Interviewer: The target is an N-acetylmuramoyl-L-alanine amidase from Paenibacillus.

Target sequence: MVYYGIIIHHSACPAINGKGYDLFIARNGVIIPSSVQTDPLYIHICLEGDYTEPRSIRTPEEKEQWFVLNKLVLRLSETYGFGPKDLFPHSVSCPGAAFPWSQLVISPEDRYH

Starting antibody Fv, with heavy (H:) and light (L:) chains each numbered sequentially: VH: QVQLVQSGAEVKKPGASVKVSCKGSGYDIADDTMHWVRQAPGQRLEWIGEILPNVGVKKYNQKFKGRVTLTVDISASTAYMELSSLRSEDTAVYYCARDVLLNGLRPMAIWGQGTLVTVSS VL: DVVMTQSPLSLPVTPGEPASISCRSSQSLVDNNGKTNLNWYLQKPGQSPQLLIYGASNRDSGVPDRFSGSGSGTDFTLKISRVEAEDVGVYYCMQDLASVGTFGQGTKVEIK

Predicted starting complex, target first:
Amino acid sequence: MVYYGIIIHHSACPAINGKGYDLFIARNGVIIPSSVQTDPLYIHICLEGDYTEPRSIRTPEEKEQWFVLNKLVLRLSETYGFGPKDLFPHSVSCPGAAFPWSQLVISPEDRYH
Amino acid sequence: QVQLVQSGAEVKKPGASVKVSCKGSGYDIADDTMHWVRQAPGQRLEWIGEILPNVGVKKYNQKFKGRVTLTVDISASTAYMELSSLRSEDTAVYYCARDVLLNGLRPMAIWGQGTLVTVSS
Amino acid sequence: DVVMTQSPLSLPVTPGEPASISCRSSQSLVDNNGKTNLNWYLQKPGQSPQLLIYGASNRDSGVPDRFSGSGSGTDFTLKISRVEAEDVGVYYCMQDLASVGTFGQGTKVEIK
Repeated sequence: MVYYGIIIHHSACPAINGKGYDLFIARNGVIIPSSVQTDPLYIHICLEGDYTEPRSIRTPEEKEQWFVLNKLVLRLSETYGFGPKDLFPHSVSCPGAAFPWSQLVISPEDRYH
Repeated sequence: QVQLVQSGAEVKKPGASVKVSCKGSGYDIADDTMHWVRQAPGQRLEWIGEILPNVGVKKYNQKFKGRVTLTVDISASTAYMELSSLRSEDTAVYYCARDVLLNGLRPMAIWGQGTLVTVSS
Repeated sequence: DVVMTQSPLSLPVTPGEPASISCRSSQSLVDNNGKTNLNWYLQKPGQSPQLLIYGASNRDSGVPDRFSGSGSGTDFTLKISRVEAEDVGVYYCMQDLASVGTFGQGTKVEIK
């Protein structure tokens, strides 16, 4: 069945109550899937971390986490036909204003299929 | 050739659980979403849920209200559907089905042979 | 849930004659990419369902060209230009747009 997009969270979010998330990406890049469905329309991904403030340099762990996030977003986008317009924050404060949306990789080739 | 081969028929009492297996061959089970569909005698097909194995994304029909658990053992190329708290109305043939990407759509194109689950006192 | 309604529910046919099955959905099946999420399945007696048509009008590989699908939005039709004996069984339309996939009641096609 169709998902409409991906909703991104950070683990610093106090307002995850009642929805949870489908996939958690630990700081070291390990993906921990939820045992239950959270939202029938969107895939919820939570990153361990806090993106409310800009970061100048990622640690080696955070670089791995970011790489894993990009591979995951690409895989899901290919599977379900998502483009950049189908990626959403959970809220104005989650994952926060410093989240680097422009650094996510979504295949521009989805329309060839 | 791509095949899905399911476990054999089962007879269960009300309140028990059943776990149906679906072994895939001829493709990497991690690559495509696995669906589960059932058909009670003389009734329409009913979608139960889906699992995308390599990332663990799952979607369930809420009609089953947490009685269904979908899992995949990628190393064994086998998907599982477990249905708990069985009732007589759960008597049905249970199918696994794999979607395939076709022209930007994902229809359920490859089906297992079905597993009859009978729930009776 | 999206309700799928087929008509007729029973369709006796003479071999060599055309057959037509209607399917209606309670909402539009067009997704954000302009694709129509409507599939047709045939379940022959004693067999698993088999995909005939995806995306309202696309035949799956190996499906004979006597089968054709049409329609858009909420109204869909499956046609068999000349029914053969092996075409007997129950035909289901199915939507895979919504979070819960749903099937029509089925149309039983029989030789009369």

Designer: All structures and binding changes here are computed predictions, not laboratory measurements.

Interviewer: The first mutant is H:Val57Leu, in CDR-H2, where valine rests against target Tyr3, Leu23 and Ile43. What happens?

Designer: The modelled interface holds steady, so valine stays. Leucine keeps target Tyr3 and Ile43 but trades Leu23 for Asp22, while H:Lys59 loses its hydrogen bond to target Val2. The extra carbon seems merely to rearrange contacts.

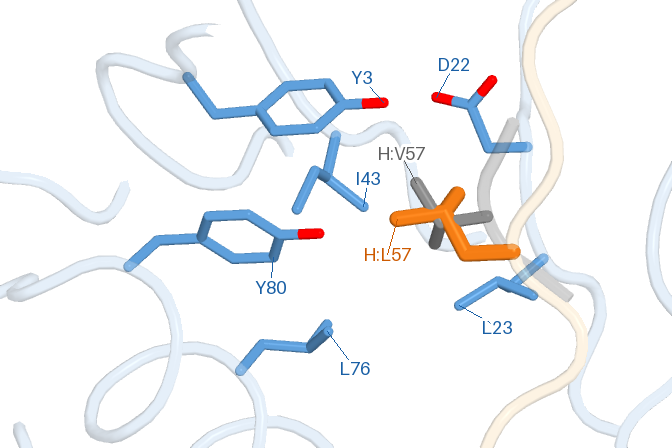
H:Val57Leu, with the old side chain gray, the new one orange and target residues, including Tyr3, Asp22 and Ile43, blue. Only one of the repeated predictions is pictured each time, with dashes for its possible hydrogen bonds; the text goes by what most predictions agree on, which may be fewer bonds.

Interviewer: Nearby, H:Lys59 hydrogen-bonds to the backbone of target Val2 and Pro40 and lies against Tyr3 and Pro40. What about H:Lys59Val?

Designer: The modelled interaction gets weaker, and the mutant cannot be placed reliably on the target. Valine's side chain cannot form hydrogen bonds, which may matter in this polar spot.

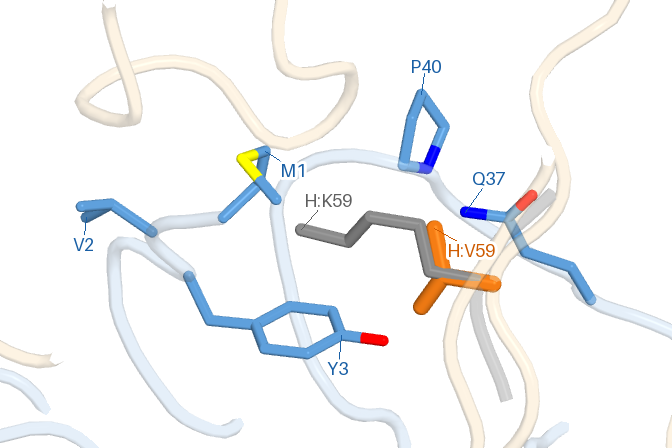
H:Lys59Val laid onto the earlier design's pose, with target Val2, Tyr3 and Pro40.

Interviewer: H:Glu50Lys reverses the charge of a CDR-H2 residue that hydrogen-bonds to the backbone of target Met1. How does it fare?

Designer: The modelled interface deteriorates, leaving no trustworthy pose. Glutamate accepts hydrogen bonds whereas lysine donates them, so it is probably a poor substitute.

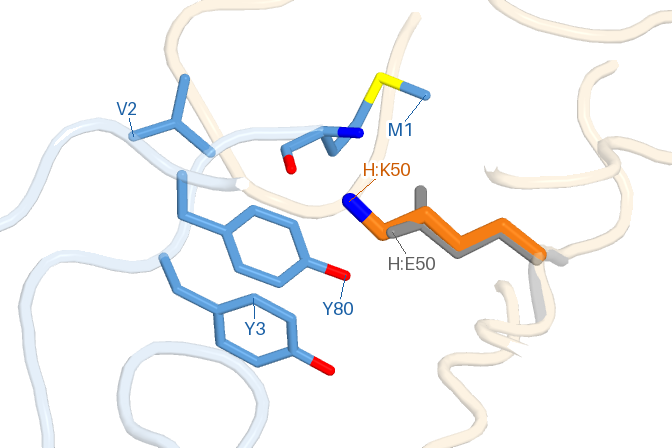
H:Glu50Lys laid onto the earlier design's pose, near target Met1 and Tyr3.

Interviewer: In CDR-H3, H:Arg106 leans on target Thr79 and hydrogen-bonds to its backbone. What does H:Arg106Gly do?

Designer: It leaves the modelled interaction about the same, and arginine stays. Glycine makes no lasting target contact, while H:Lys59 now meets target Met1. The arginine's contacts appear dispensable here.

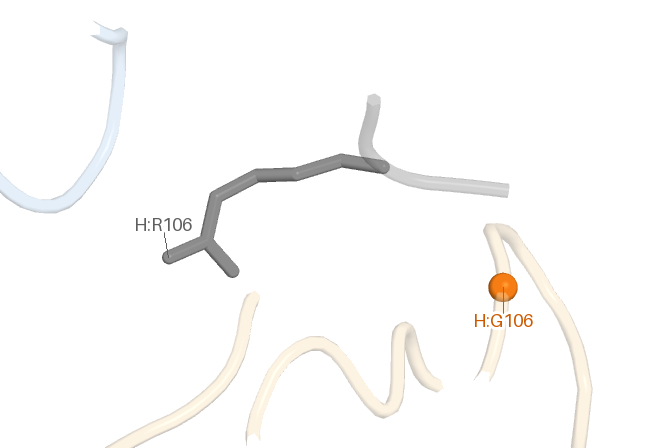
H:Arg106Gly, with the old binder laid onto the new pose and no target residue close enough to draw.

Interviewer: Next, H:Asp31Arg comes with H:Glu50Ala. The CDR-H1 aspartate's backbone hydrogen-bonds to target Arg75, and the glutamate bonds to target Met1. What results?

Designer: A weaker modelled interaction, with an uncertain pose. Arginine might repel target Arg75, and alanine cannot supply glutamate's hydrogen bond, but the effects cannot be separated.

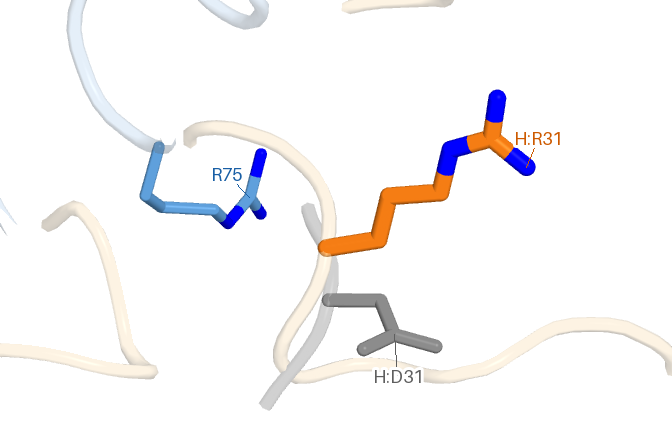
H:Asp31Arg beside target Arg75.

Interviewer: Now H:Val57Leu is paired with L:Val100Pro in CDR-L3. H:Val57 contacts target Tyr3, Leu23 and Ile43, while L:Val100 only grazes target Met1. And together?

Designer: The modelled interface improves, and this becomes the working design. H:Leu57 sits against target Asp22, Ile43 and Tyr80, while the proline has no persistent target contact. H:Glu50 switches its hydrogen bond from target Met1 to Tyr3. H:Lys59 exchanges its bonds to target Val2 and Pro40 for a salt bridge with Asp22 and a hydrogen bond to the Asp39 backbone.

Since leucine alone makes little difference, the proline seems to matter, by itself or with leucine. It may constrain CDR-L3 and shift how the antibody sits.

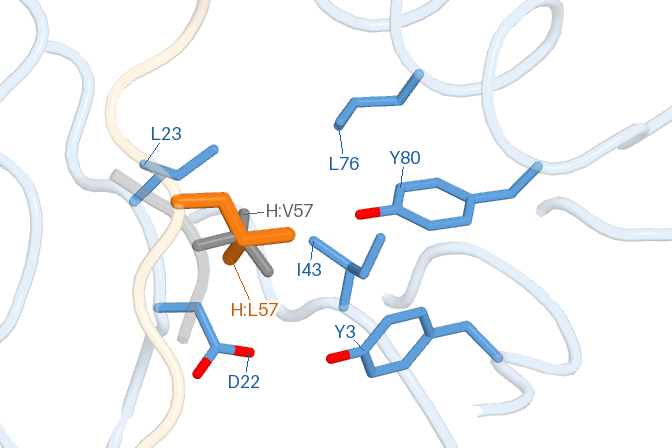
H:Val57Leu in the double mutant, with target Asp22, Ile43 and Tyr80.

Interviewer: With H:Lys59 now engaging target Tyr3, Asp22 and Asp39, what follows from H:Lys59Trp?

Designer: The modelled interface deteriorates sharply, and no dependable pose emerges. Tryptophan cannot form the salt bridge, and its rigid rings probably crowd the target's loops.

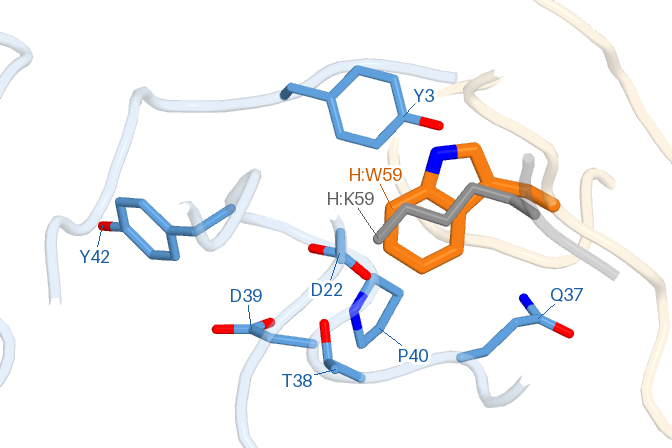
H:Lys59Trp among target Tyr3, Asp22, Asp39 and Tyr42.

Interviewer: Consider H:Arg106Leu with L:Asp96Leu. The arginine contacts target Thr79, and the CDR-L3 aspartate shares a backbone-to-backbone hydrogen bond with target Val2.

Designer: The modelled interaction gets weaker. H:Leu106 has no stable target contact, L:Leu96 keeps the backbone bond, and both it and H:Glu50 rest on target Met1. The earlier tolerance of H:Arg106Gly casts suspicion on the light-chain mutation, but neither leucine is isolated.

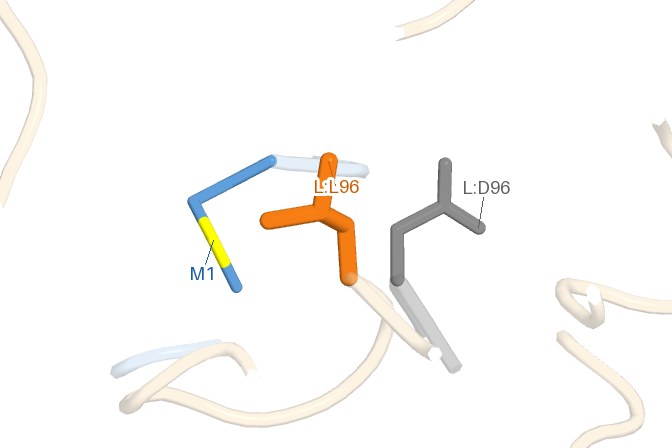
L:Asp96Leu beside target Met1.

Interviewer: What about H:His35Leu, in CDR-H1, where histidine only brushes target Met1?

Designer: There is little change in the modelled interface, so histidine remains. Leucine is equally peripheral. H:Glu50 gains contact and a hydrogen bond with target Met1, and L:Asn33 bonds to target Lys85, without evident benefit.

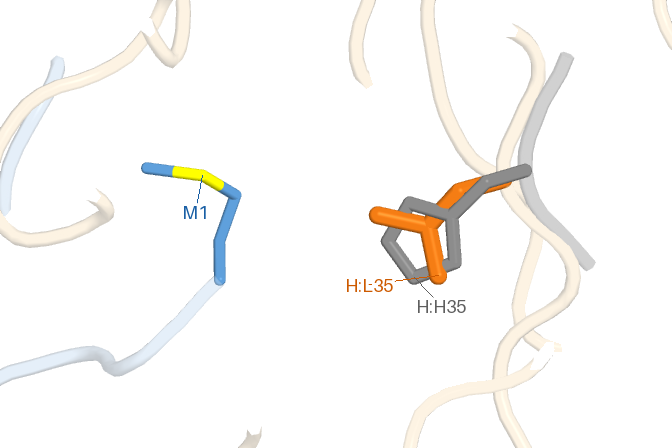
H:His35Leu near target Met1.

Interviewer: H:Glu50Tyr replaces the glutamate that now hydrogen-bonds to target Tyr3. How does that go?

Designer: The modelled interaction gets much weaker, and the antibody's placement becomes uncertain. The ring may be too bulky. Taken with the lysine and alanine mutants, this suggests a preference for a modestly sized, acidic hydrogen-bond acceptor.

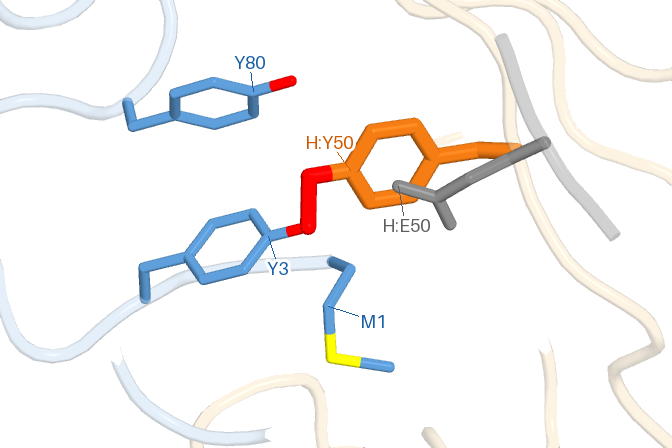
H:Glu50Tyr with target Met1, Tyr3 and Tyr80.

Interviewer: H:Leu52, in CDR-H2, lies against target Tyr80. What does H:Leu52Phe bring?

Designer: Much the same modelled interface, so leucine stays. Phenylalanine spreads across target Arg75, Leu76, Thr79 and Tyr80, and H:Leu57 picks up target Tyr3. This helix face apparently has room for a ring without rewarding it.

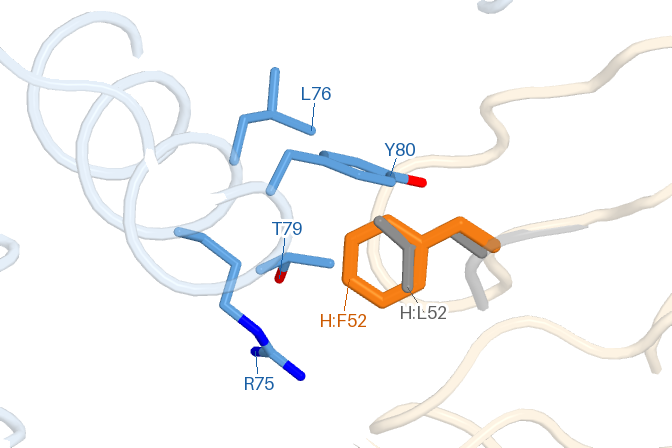
H:Leu52Phe with target Arg75, Leu76, Thr79 and Tyr80.

Interviewer: And H:Lys59Thr, at the lysine contacting target Tyr3, Asp22 and Asp39?

Designer: The modelled interaction is about as strong as before, and lysine is retained. Threonine hydrogen-bonds to target Tyr3 and touches Gln37. H:Glu50 loses its bond to that tyrosine, while the H:Ala30 backbone gains one to target Arg75.

The salt bridge thus seems replaceable. Threonine's hydroxyl may explain why it is tolerated when similarly sized valine is not, although the two are made in different working designs.

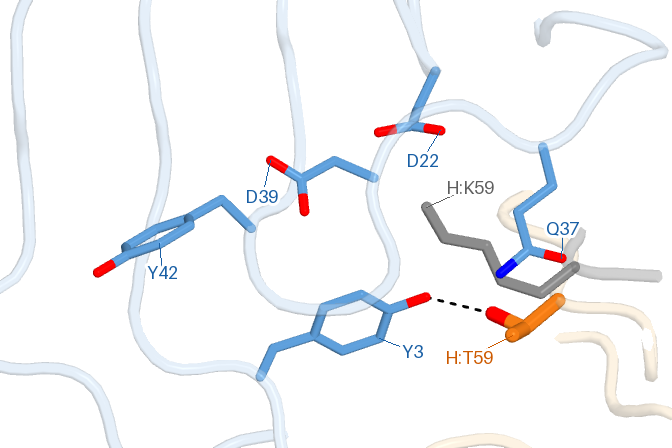
H:Lys59Thr with target Tyr3, Asp22 and Gln37.

Interviewer: In CDR-H1, H:Thr33 scarcely reaches target Tyr80. What happens with H:Thr33Pro?

Designer: The modelled interface improves, and proline joins the working design. Its ring settles against target Thr79, plausibly offering a compact nonpolar surface to the helix while steadying the antibody loop.

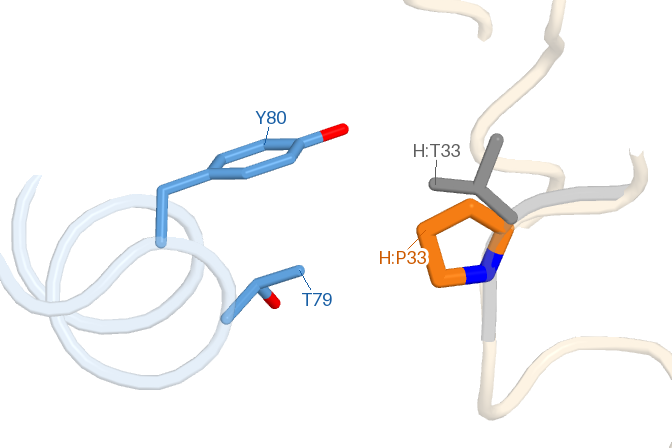
H:Thr33Pro beside target Thr79 and Tyr80.

Interviewer: L:Asn33Phe changes a CDR-L1 residue that skims target Gly81. What is the effect?

Designer: The modelled interface deteriorates. Phenylalanine only grazes target Gly81 and Asp86, though L:Asn32 gains contact with target Tyr4. A large hydrophobic group probably finds little to bury itself against at this polar edge.

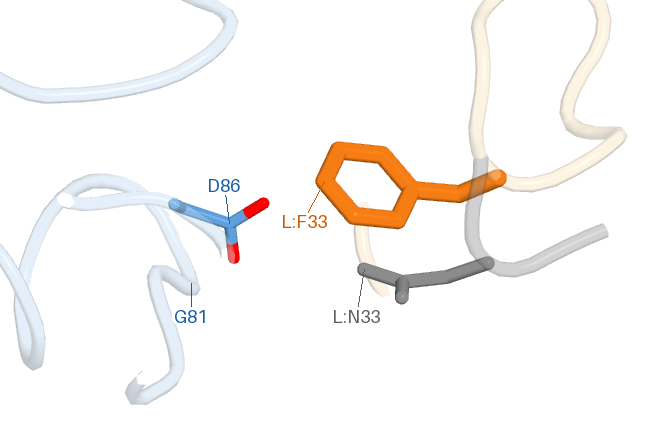
L:Asn33Phe near target Gly81 and Asp86.

Interviewer: How about H:Ala30Ser, in CDR-H1, where alanine has marginal contact with target Arg75?

Designer: The modelled interaction hardly changes, so alanine stays. Serine hydrogen-bonds to that arginine through its backbone, which alanine can also do, so the hydroxyl seems to add little.

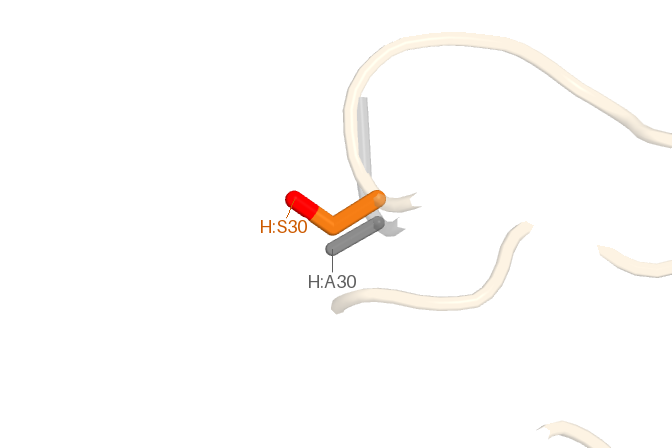
H:Ala30Ser, with no target residue near enough to draw.

Interviewer: L:Gly101, in CDR-L3, lightly touches target Met1. What comes of L:Gly101Ser?

Designer: A weaker modelled interaction. Serine still only brushes Met1, but L:Leu97 loses its backbone hydrogen bond with target Val2. New contacts from H:Lys59, L:Asn32 and L:Ser99 to target Gln37, Tyr4 and Pro40, respectively, do not compensate. Glycine may permit a loop shape that serine disturbs.

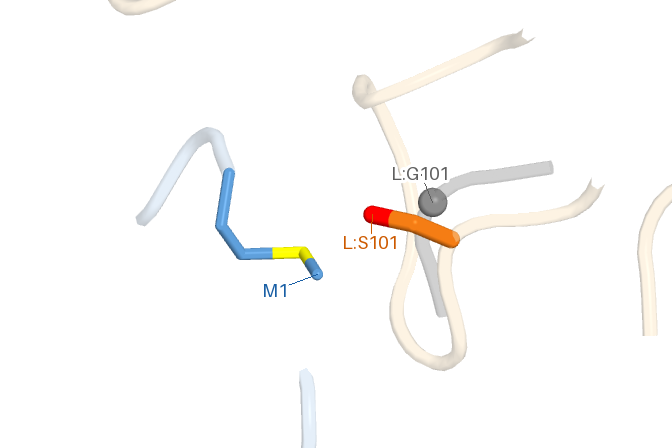
L:Gly101Ser beside target Met1.

Interviewer: H:Asn54Asp alters a CDR-H2 residue just within reach of target Arg75. How does it compare?

Designer: The modelled interaction gets stronger, and the mutation is kept. Aspartate forms a salt bridge with target Arg75, although H:Leu52 loses contact with target Tyr80. Asparagine and aspartate are nearly the same shape, so the complementary charge is the likely cause.

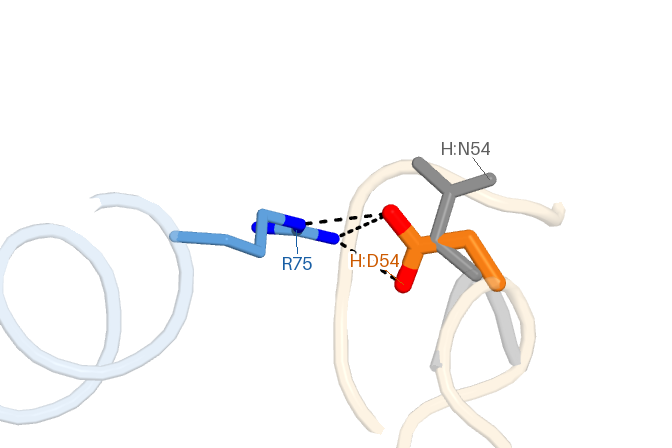
H:Asn54Asp beside target Arg75.

Interviewer: Which design is best overall?

Designer: The one carrying H:Thr33Pro, H:Asn54Asp, H:Val57Leu and L:Val100Pro. Its modelled interface improves greatly on the start and is predicted with confidence.

Final sequence: VH: QVQLVQSGAEVKKPGASVKVSCKGSGYDIADDPMHWVRQAPGQRLEWIGEILPDVGLKKYNQKFKGRVTLTVDISASTAYMELSSLRSEDTAVYYCARDVLLNGLRPMAIWGQGTLVTVSS VL: DVVMTQSPLSLPVTPGEPASISCRSSQSLVDNNGKTNLNWYLQKPGQSPQLLIYGASNRDSGVPDRFSGSGSGTDFTLKISRVEAEDVGVYYCMQDLASPGTFGQGTKVEIK

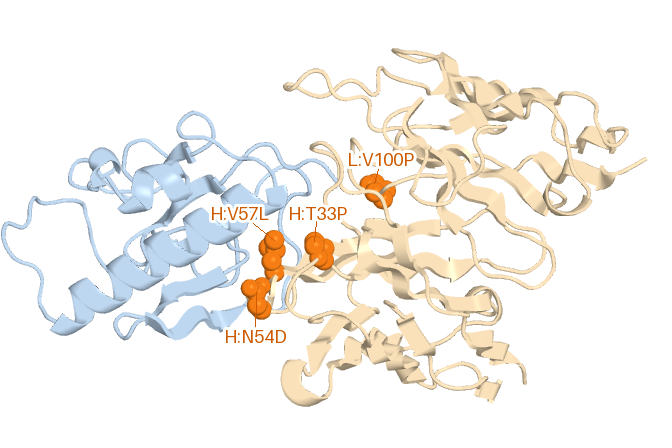
The whole final complex, with the target pale blue, the binder pale orange and side chains that differ from the start as orange spheres.

Interviewer: So what does this target want from a binder?

Designer: Along the target helix, the predictions favor an acidic H:Asp54 facing Arg75 and a compact H:Pro33 against Thr79. Nonpolar H:Leu52, H:Val55 and H:Leu57 cover target Thr79, Leu72 and the Ile43 and Tyr80 patch, respectively.

Around target Tyr3 and Asp22, they favor hydrogen-bonding side chains: H:Glu50 and H:Lys59, with threonine tolerated in place of the lysine. In CDR-L3, shape seems to count. The backbones of L:Asp96 and L:Leu97 hold target Val2, and the preferred loop has L:Gly101 and L:Pro100, the latter seen only alongside H:Leu57.

They disfavor tyrosine or lysine replacing H:Glu50, tryptophan or valine replacing H:Lys59, and phenylalanine replacing L:Asn33. Extra contact alone, as with H:Leu52Phe, need not strengthen predicted binding.